# Nanobody variants against a DUF4325 domain-containing protein

The target is a DUF4325 domain-containing protein from Bacillaceae.

Target sequence: MERVFVKDIINSKIAVSPEKGELLYRYLENAIHKRKKTTLSFLDVNDTTTAFLNKAIGNLYNHFSSDVLNQTLTIADMDNLDKYLLSKVITRAKLDIKTNENLTKNIDEVFENE

Starting nanobody (VHH) binder, numbered sequentially along the chain: QLQLVESGGGLVQAGGSMRLSCAASGTIDNYVIGWHRQAPGKQRELVARIVDSATNYDDSVKGRFTISRDNTKNTVYLQMNSLKVEDTAVYYCAAGLALFAGDPNQYDYWGQGTQVTVSS

Here is the predicted structure of the unmutated complex.
Amino acid sequence: MERVFVKDIINSKIAVSPEKGELLYRYLENAIHKRKKTTLSFLDVNDTTTAFLNKAIGNLYNHFSSDVLNQTLTIADMDNLDKYLLSKVITRAKLDIKTNENLTKNIDEVFENE
Amino acid sequence: QLQLVESGGGLVQAGGSMRLSCAASGTIDNYVIGWHRQAPGKQRELVARIVDSATNYDDSVKGRFTISRDNTKNTVYLQMNSLKVEDTAVYYCAAGLALFAGDPNQYDYWGQGTQVTVSS
Repeated sequence: MERVFVKDIINSKIAVSPEKGELLYRYLENAIHKRKKTTLSFLDVNDTTTAFLNKAIGNLYNHFSSDVLNQTLTIADMDNLDKYLLSKVITRAKLDIKTNENLTKNIDEVFENE
Repeated sequence: QLQLVESGGGLVQAGGSMRLSCAASGTIDNYVIGWHRQAPGKQRELVARIVDSATNYDDSVKGRFTISRDNTKNTVYLQMNSLKVEDTAVYYCAAGLALFAGDPNQYDYWGQGTQVTVSS
């Protein structure tokens, strides 16, 4: 189990932009592909938005099952407001998957270009 | 905020059965849900939990209790069979985000509890 910090991955204590979210997403996606159990800490992150969380965490549900994510990724040190935001992000991501099955196929192609 | 309401408790004779329900105010498919119990003079203990399709039980209830959920009704059930006097306790439903399930002490939402009393 490796503990990593959002602030270190995005080189910022401010987690508001989708660009910073993409940095975190790519780190997590790579760790999950390697089956590396990861504890992701939000310690000292001062600002978090749904835009950031959608890119970083929500998008993982487009490419990995909930079972895989729950076995490989643990999130820590998130305050109650951010936990609430994350819960809404995850719920929306799962609903969008049920509605947009063709988008899931296109996302697989994006992974191939990395 | 997620609110949890337990129901189904009451008095039952030893050897009997009872089903507890935990109704949530919103979607629970992102959550680990656990039934906990607290007997008089004892600390609260996890009885059973469910996350996605995976379940886990305390050894004292294995084979007798079954946890299940219905995401369309946002409800979790605890079916309790072959009840013993030792099962007498207040039973609490608790929830925490599934991504925090690696820390079982991180249940963020708790119900008010329902009394289960098993008489000999």

All structures and effects on binding described here come from computation, and none has been measured.

## 1. Binder position 98

Threonine in place of Ala98, in CDR3, is predicted to destabilize the complex relative to the starting design, which serves as the reference. The alanine only grazes target Asn70, and the mutant cannot be placed reliably on the target. There may be too little room here for a branched side chain.

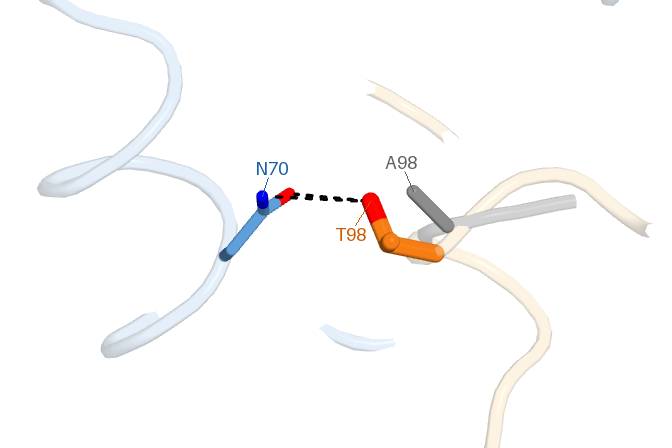
Threonine (orange) in place of binder Ala98 (gray), with target Asn70 (blue). These views use one predicted model apiece and draw its polar contacts as dashes; some don't hold up in repeat predictions, and the text doesn't count them.

## 2. Binder position 99

With tyrosine in place of Leu99 in CDR3, the mutant is inferior by the score. The leucine packs against target Ile75, and the two residues share a main-chain hydrogen bond. No dependable binding mode emerges for the mutant, possibly because the bulky ring cannot fit while the backbones stay paired.

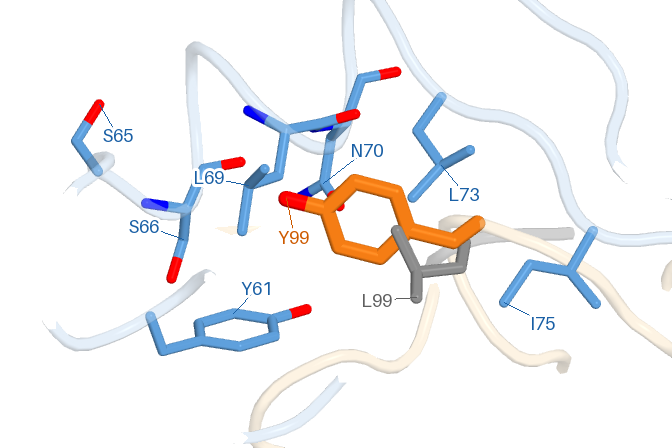
Tyrosine in place of binder Leu99, overlaid on the reference pose, with target residues including Tyr61, Leu69, Leu73 and Ile75.

## 3. Binder position 98

Histidine in place of Ala98 gives a predicted loss. The alanine's light touch on target Asn70 gives way to an uncertain placement of the binder. Histidine and threonine differ in shape, but both are larger and more polar than alanine, which suggests that this position suits a small, nonpolar residue.

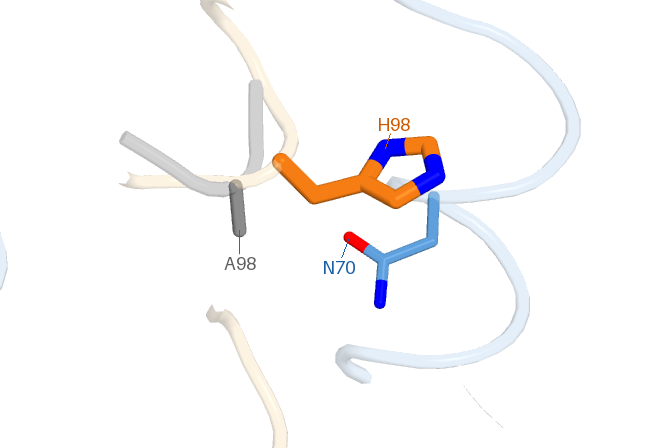
Histidine in place of binder Ala98, with target Asn70.

## 4. Binder position 99

Threonine in place of Leu99 is predicted to destabilize the complex. Threonine could in principle keep the main-chain hydrogen bond to target Ile75, but the model is too uncertain to show whether it does. Since both a smaller and a larger hydroxyl-bearing residue fall short, leucine's size and purely hydrocarbon surface probably matter for packing against that isoleucine.

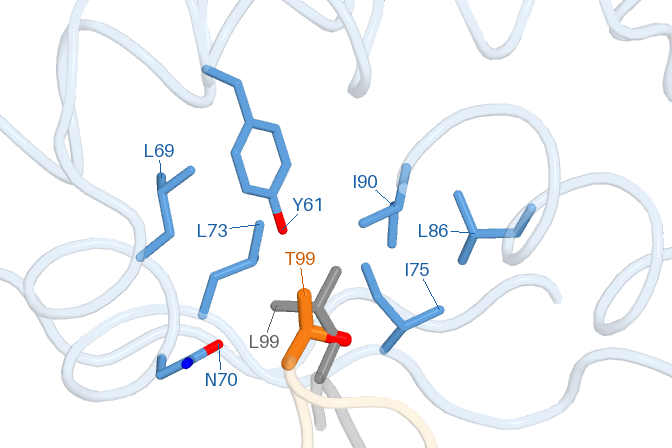
Threonine in place of binder Leu99, with target residues including Leu69, Leu73, Ile75 and Ile90.

## 5. Binder positions 98 and 106

This CDR3 mutant combines threonine in place of Ala98 with tryptophan in place of Gln106, and is inferior by the score. In the reference, the alanine brushes target Asn70 and the glutamine has no lasting contact, while the mutant lacks a well-defined pose. Threonine alone already behaves this way, so the result shows only that tryptophan does not rescue it.

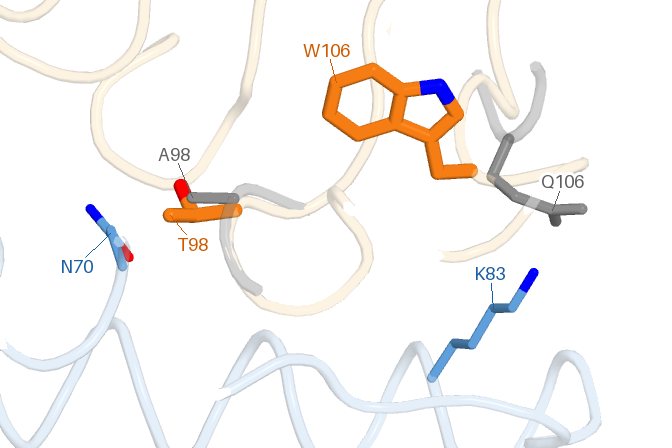
Threonine in place of binder Ala98 and tryptophan in place of binder Gln106, with target Asn70 and Lys83.

## 6. Binder positions 30 and 97

Tryptophan in place of Asn30 in CDR1, together with glutamate in place of Leu97 in CDR3, brings a predicted loss, and the starting design remains the reference. There, the asparagine rests on target Ile90 and hydrogen-bonds to target Thr91 and Lys94, while the leucine lies against target Lys83 and Ser87. The mutant's contacts cannot be assigned with confidence. The bulk of tryptophan, the cost of partly burying a carboxylate, or both could be responsible.

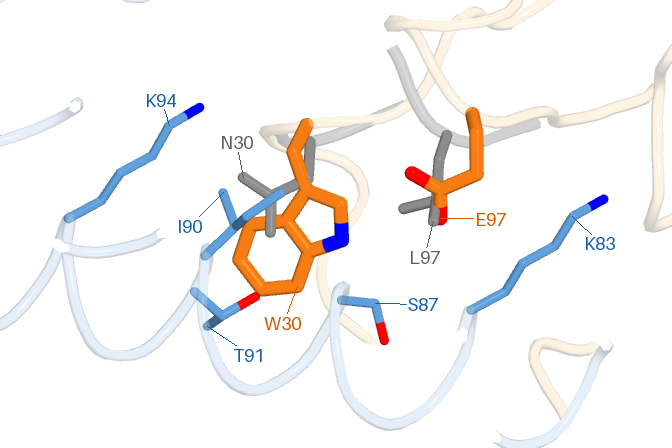
Tryptophan in place of binder Asn30 and glutamate in place of binder Leu97, overlaid on the reference pose, with target Lys83, Ser87, Ile90, Thr91 and Lys94.

## 7. Binder position 30

Isoleucine in place of Asn30 is predicted to stabilize the complex, and this mutant becomes the reference. The isoleucine gives up the hydrogen bonds to target Thr91 and Lys94, keeps the contact with target Ile90 and adds one with target Ser87. Elsewhere, binder Asp29 and Asp52 form salt bridges with target Lys98 and Lys94, respectively, and binder Leu99 reaches target Ile90. Exposed hydrogen bonds compete with water, so nonpolar packing may be worth more on this helix, although the accompanying contacts could also contribute.

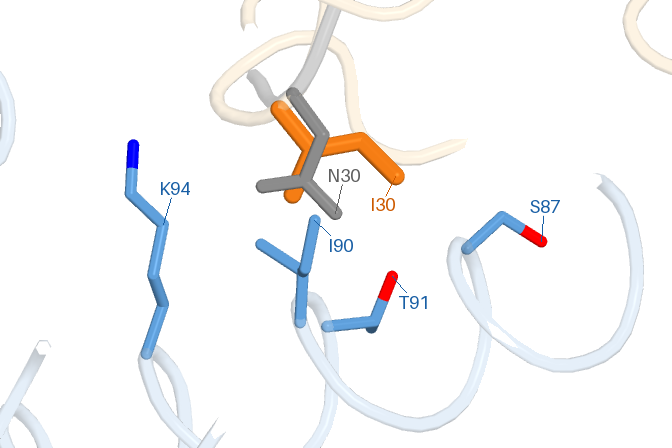
Isoleucine in place of binder Asn30, with target Ser87, Ile90, Thr91 and Lys94.

## 8. Binder position 97

Valine in place of Leu97 is inferior by the score to the new reference. Leucine contacts target Lys83 and Ser87, whereas the shorter valine contacts target Ser87 and Ile90. Binder Ile30 loses its own packing on that same pair and engages target Lys94, while binder Asp29 trades its backbone hydrogen bond to that lysine for contact with target Lys98. Leucine's longer reach may let CDR3 and CDR1 cover complementary parts of the helix.

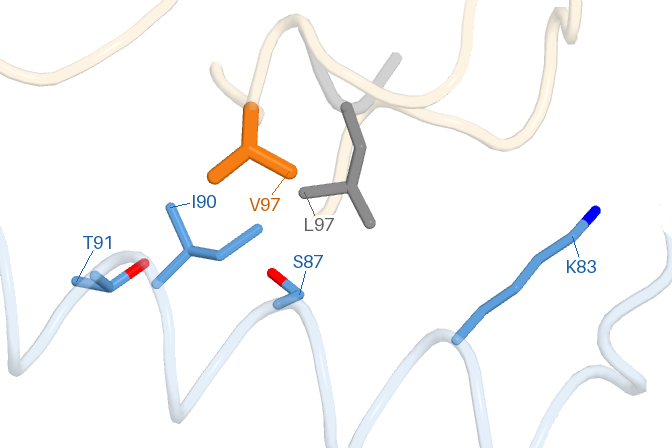
Valine in place of binder Leu97, with target Lys83, Ser87, Ile90 and Thr91.

## 9. Binder positions 54 and 106

Arginine in place of Ala54 in CDR2, combined with alanine in place of Gln106 in CDR3, yields a predicted gain, and both changes enter the reference. Binder Ala54 has no persistent partner, but the long, cationic arginine forms a salt bridge with target Asp67 and lies against target Gln71. The salt bridge between binder Asp52 and target Lys94 disappears. Neither residue at binder position 106 touches the target consistently, so arginine is the likelier contributor, although no mutant tests it alone.

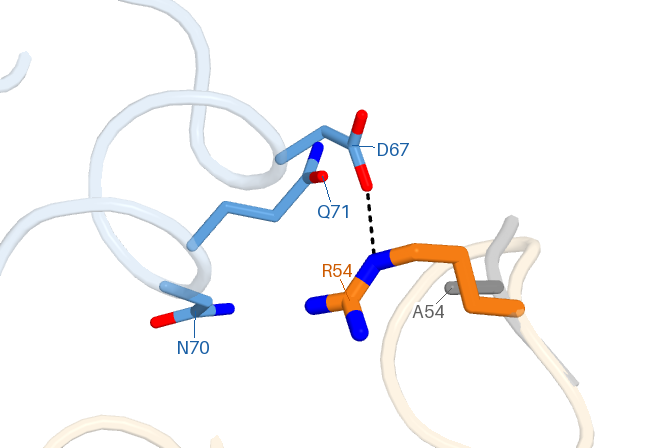
Arginine in place of binder Ala54, with target Asp67, Asn70 and Gln71.

## 10. Binder position 100

With methionine in place of Phe100 in CDR3, the mutant is superior by the score and takes over as the reference. Phenylalanine contacts target Ile75, Ala76, Met78, Lys83 and Leu86, of which methionine retains only Ile75 and Lys83. The contacts therefore do not explain the gain. One possibility is that a flexible side chain fits between the target's strand and helix with less strain than a rigid ring.

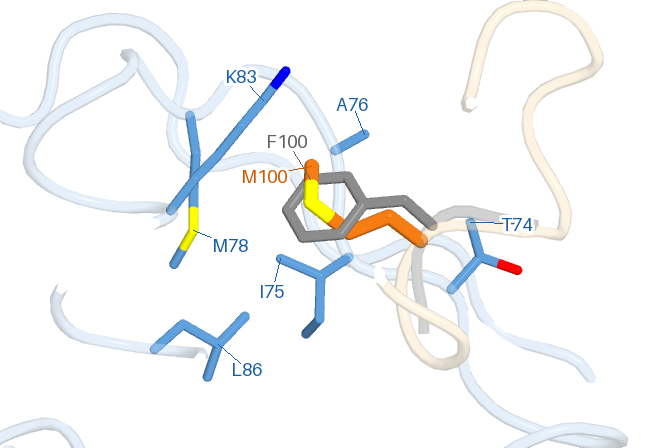
Methionine in place of binder Phe100, with target Thr74, Ile75, Ala76, Met78, Lys83 and Leu86.

## 11. Binder position 52

Leucine in place of Asp52, in CDR2, is predicted to destabilize the complex. The aspartate sits against target Ser66 and hydrogen-bonds to it and to target Asn70, despite the nearby negative charge of target Asp67. Leucine removes that repulsion and packs against these residues, but its side chain cannot form hydrogen bonds. Binder Leu99 also exchanges target Leu73 for Asn70, and added packing by binder Met100 and Asp108 does not compensate. The hydrogen bonds appear to be worth more than relief from the like charge.

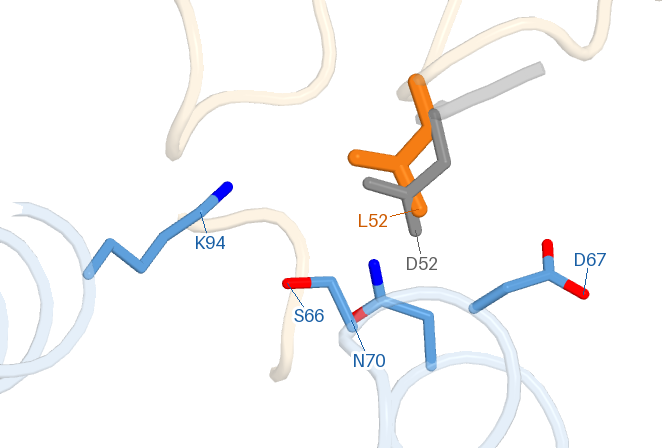
Leucine in place of binder Asp52, with target Ser66, Asp67, Asn70 and Lys94.

## 12. Binder position 108

Arginine in place of Asp108, in CDR3, results in a predicted loss. The aspartate forms a salt bridge with target Lys83. Arginine still touches this lysine and gains a hydrogen bond to target Asn80, but it sets one positive charge beside another. Binder Asp103 also comes close to target Asp77. Trading attraction for repulsion probably outweighs the new hydrogen bond.

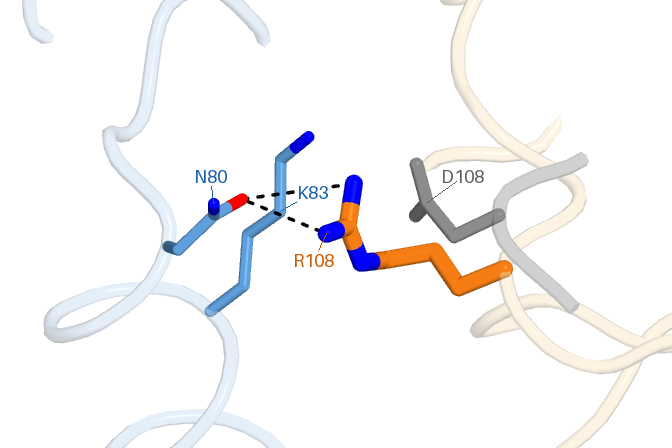
Arginine in place of binder Asp108, with target Asn80 and Lys83.

## 13. Binder position 52

The mutant with tyrosine in place of Asp52 is inferior by the score. The ring lies against target Ser66 and Asn70 without reproducing the aspartate's hydrogen bonds to them. Binder Ser53 gains a backbone hydrogen bond to target Asp67, and CDR1 gains packing on target Lys94, but binder Asp29 loses its backbone hydrogen bond to that lysine. As with leucine at this position, binder Leu99 parts from target Leu73. Both results suggest that a compact hydrogen-bond acceptor serves better here than added bulk.

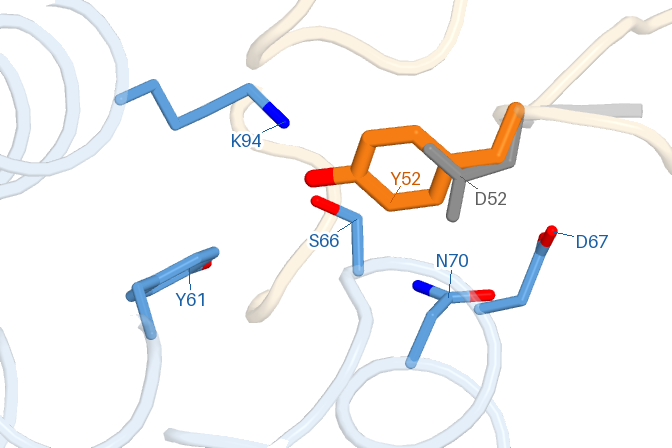
Tyrosine in place of binder Asp52, with target Tyr61, Ser66, Asp67, Asn70 and Lys94.

## 14. Binder positions 30 and 100

Alanine in place of Ile30, paired with phenylalanine in place of Met100, produces a large predicted loss. Alanine still touches target Ile90 but no longer reaches target Ser87. Phenylalanine keeps target Ile75 and Lys83 and regains Ala76 and Met78. Binder Asp52 recovers its salt bridge with target Lys94, while binder Leu99 loses target Leu73. Phenylalanine is the less favored residue in the comparison made by mutant 10, and reduced packing at binder position 30 plausibly adds to the cost, but their shares cannot be separated.

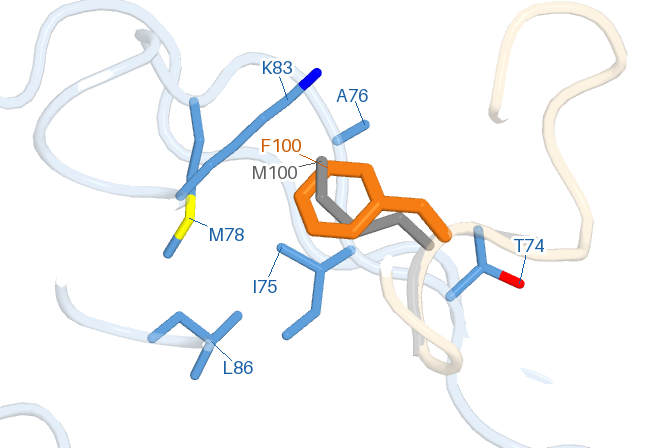
Phenylalanine in place of binder Met100, with target Thr74, Ile75, Ala76, Met78, Lys83 and Leu86.

## 15. Binder position 108

Phenylalanine in place of Asp108 is predicted to destabilize the complex. The ring rests on target Asn80 and Lys83, but the salt bridge to the lysine is gone, as is the hydrogen bond between binder Asp52 and target Ser66. Because a neutral replacement falls short as well as a positive one, the negative charge itself seems useful.

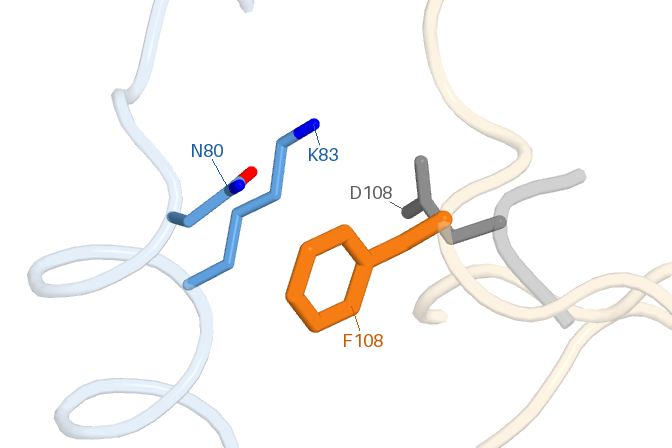
Phenylalanine in place of binder Asp108, with target Asn80 and Lys83.

## 16. Binder positions 54 and 102

With histidine in place of Arg54 in CDR2 and arginine in place of Gly102 in CDR3, the mutant is far inferior by the score. In the reference, binder Arg54 pairs with target Asp67 and contacts target Gln71, while the glycine just skims target Thr74. The mutant has no reliably modelled arrangement. Histidine, shorter and mostly neutral, is unlikely to keep the salt bridge, and replacing glycine could crowd the target or distort the loop. Either change may be responsible.

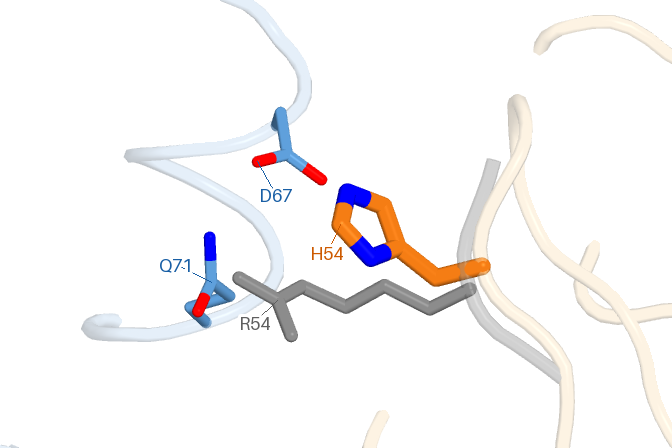
Histidine in place of binder Arg54, overlaid on the reference pose, with target Asp67 and Gln71.

## Final design

The best design in the series is mutant 10, which carries isoleucine in place of Asn30, arginine in place of Ala54, methionine in place of Phe100 and alanine in place of Gln106. It is far superior to the starting design by the score, and its interface is predicted with moderate confidence.

Final sequence: QLQLVESGGGLVQAGGSMRLSCAASGTIDIYVIGWHRQAPGKQRELVARIVDSRTNYDDSVKGRFTISRDNTKNTVYLQMNSLKVEDTAVYYCAAGLALMAGDPNAYDYWGQGTQVTVSS

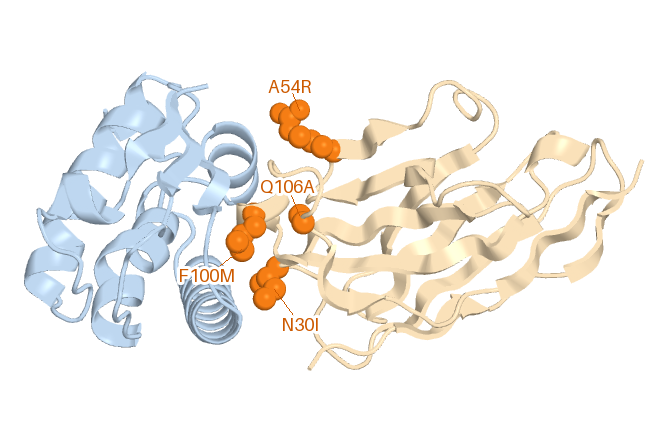
The whole final complex, with the target in pale blue, the binder in pale orange and the side chains that differ from the start as orange spheres.

## What the predictions favor

The predictions favor a binder with medium-sized nonpolar side chains at the center of the interface. Binder Leu99 pairs its backbone with target Ile75 and packs among target Leu69, Leu73, Ile75 and Ile90. Beside it, binder Met100 spans target Ile75 and Lys83, and is preferred to phenylalanine despite the ring's broader contact. Along the target helix, binder Leu97 covers target Lys83, Leu86 and Ser87, and binder Ile30 covers target Ser87 and Ile90.

Around this center, matched polar groups are favored: an acidic residue at binder position 108 for target Lys83, and aspartate at binder position 52 for hydrogen bonds to target Ser66 and Asn70. Arginine at binder position 54 probably helps by pairing with target Asp67. Binder Asp29 and Val51 also contact target Lys94 and Asn70, respectively, but their preferences are untested.

The predictions argue against enlarging binder Ala98, shortening binder Leu97, or placing tyrosine or threonine at binder position 99. They also disfavor giving up either carboxylate at binder positions 52 and 108 in exchange for more packing.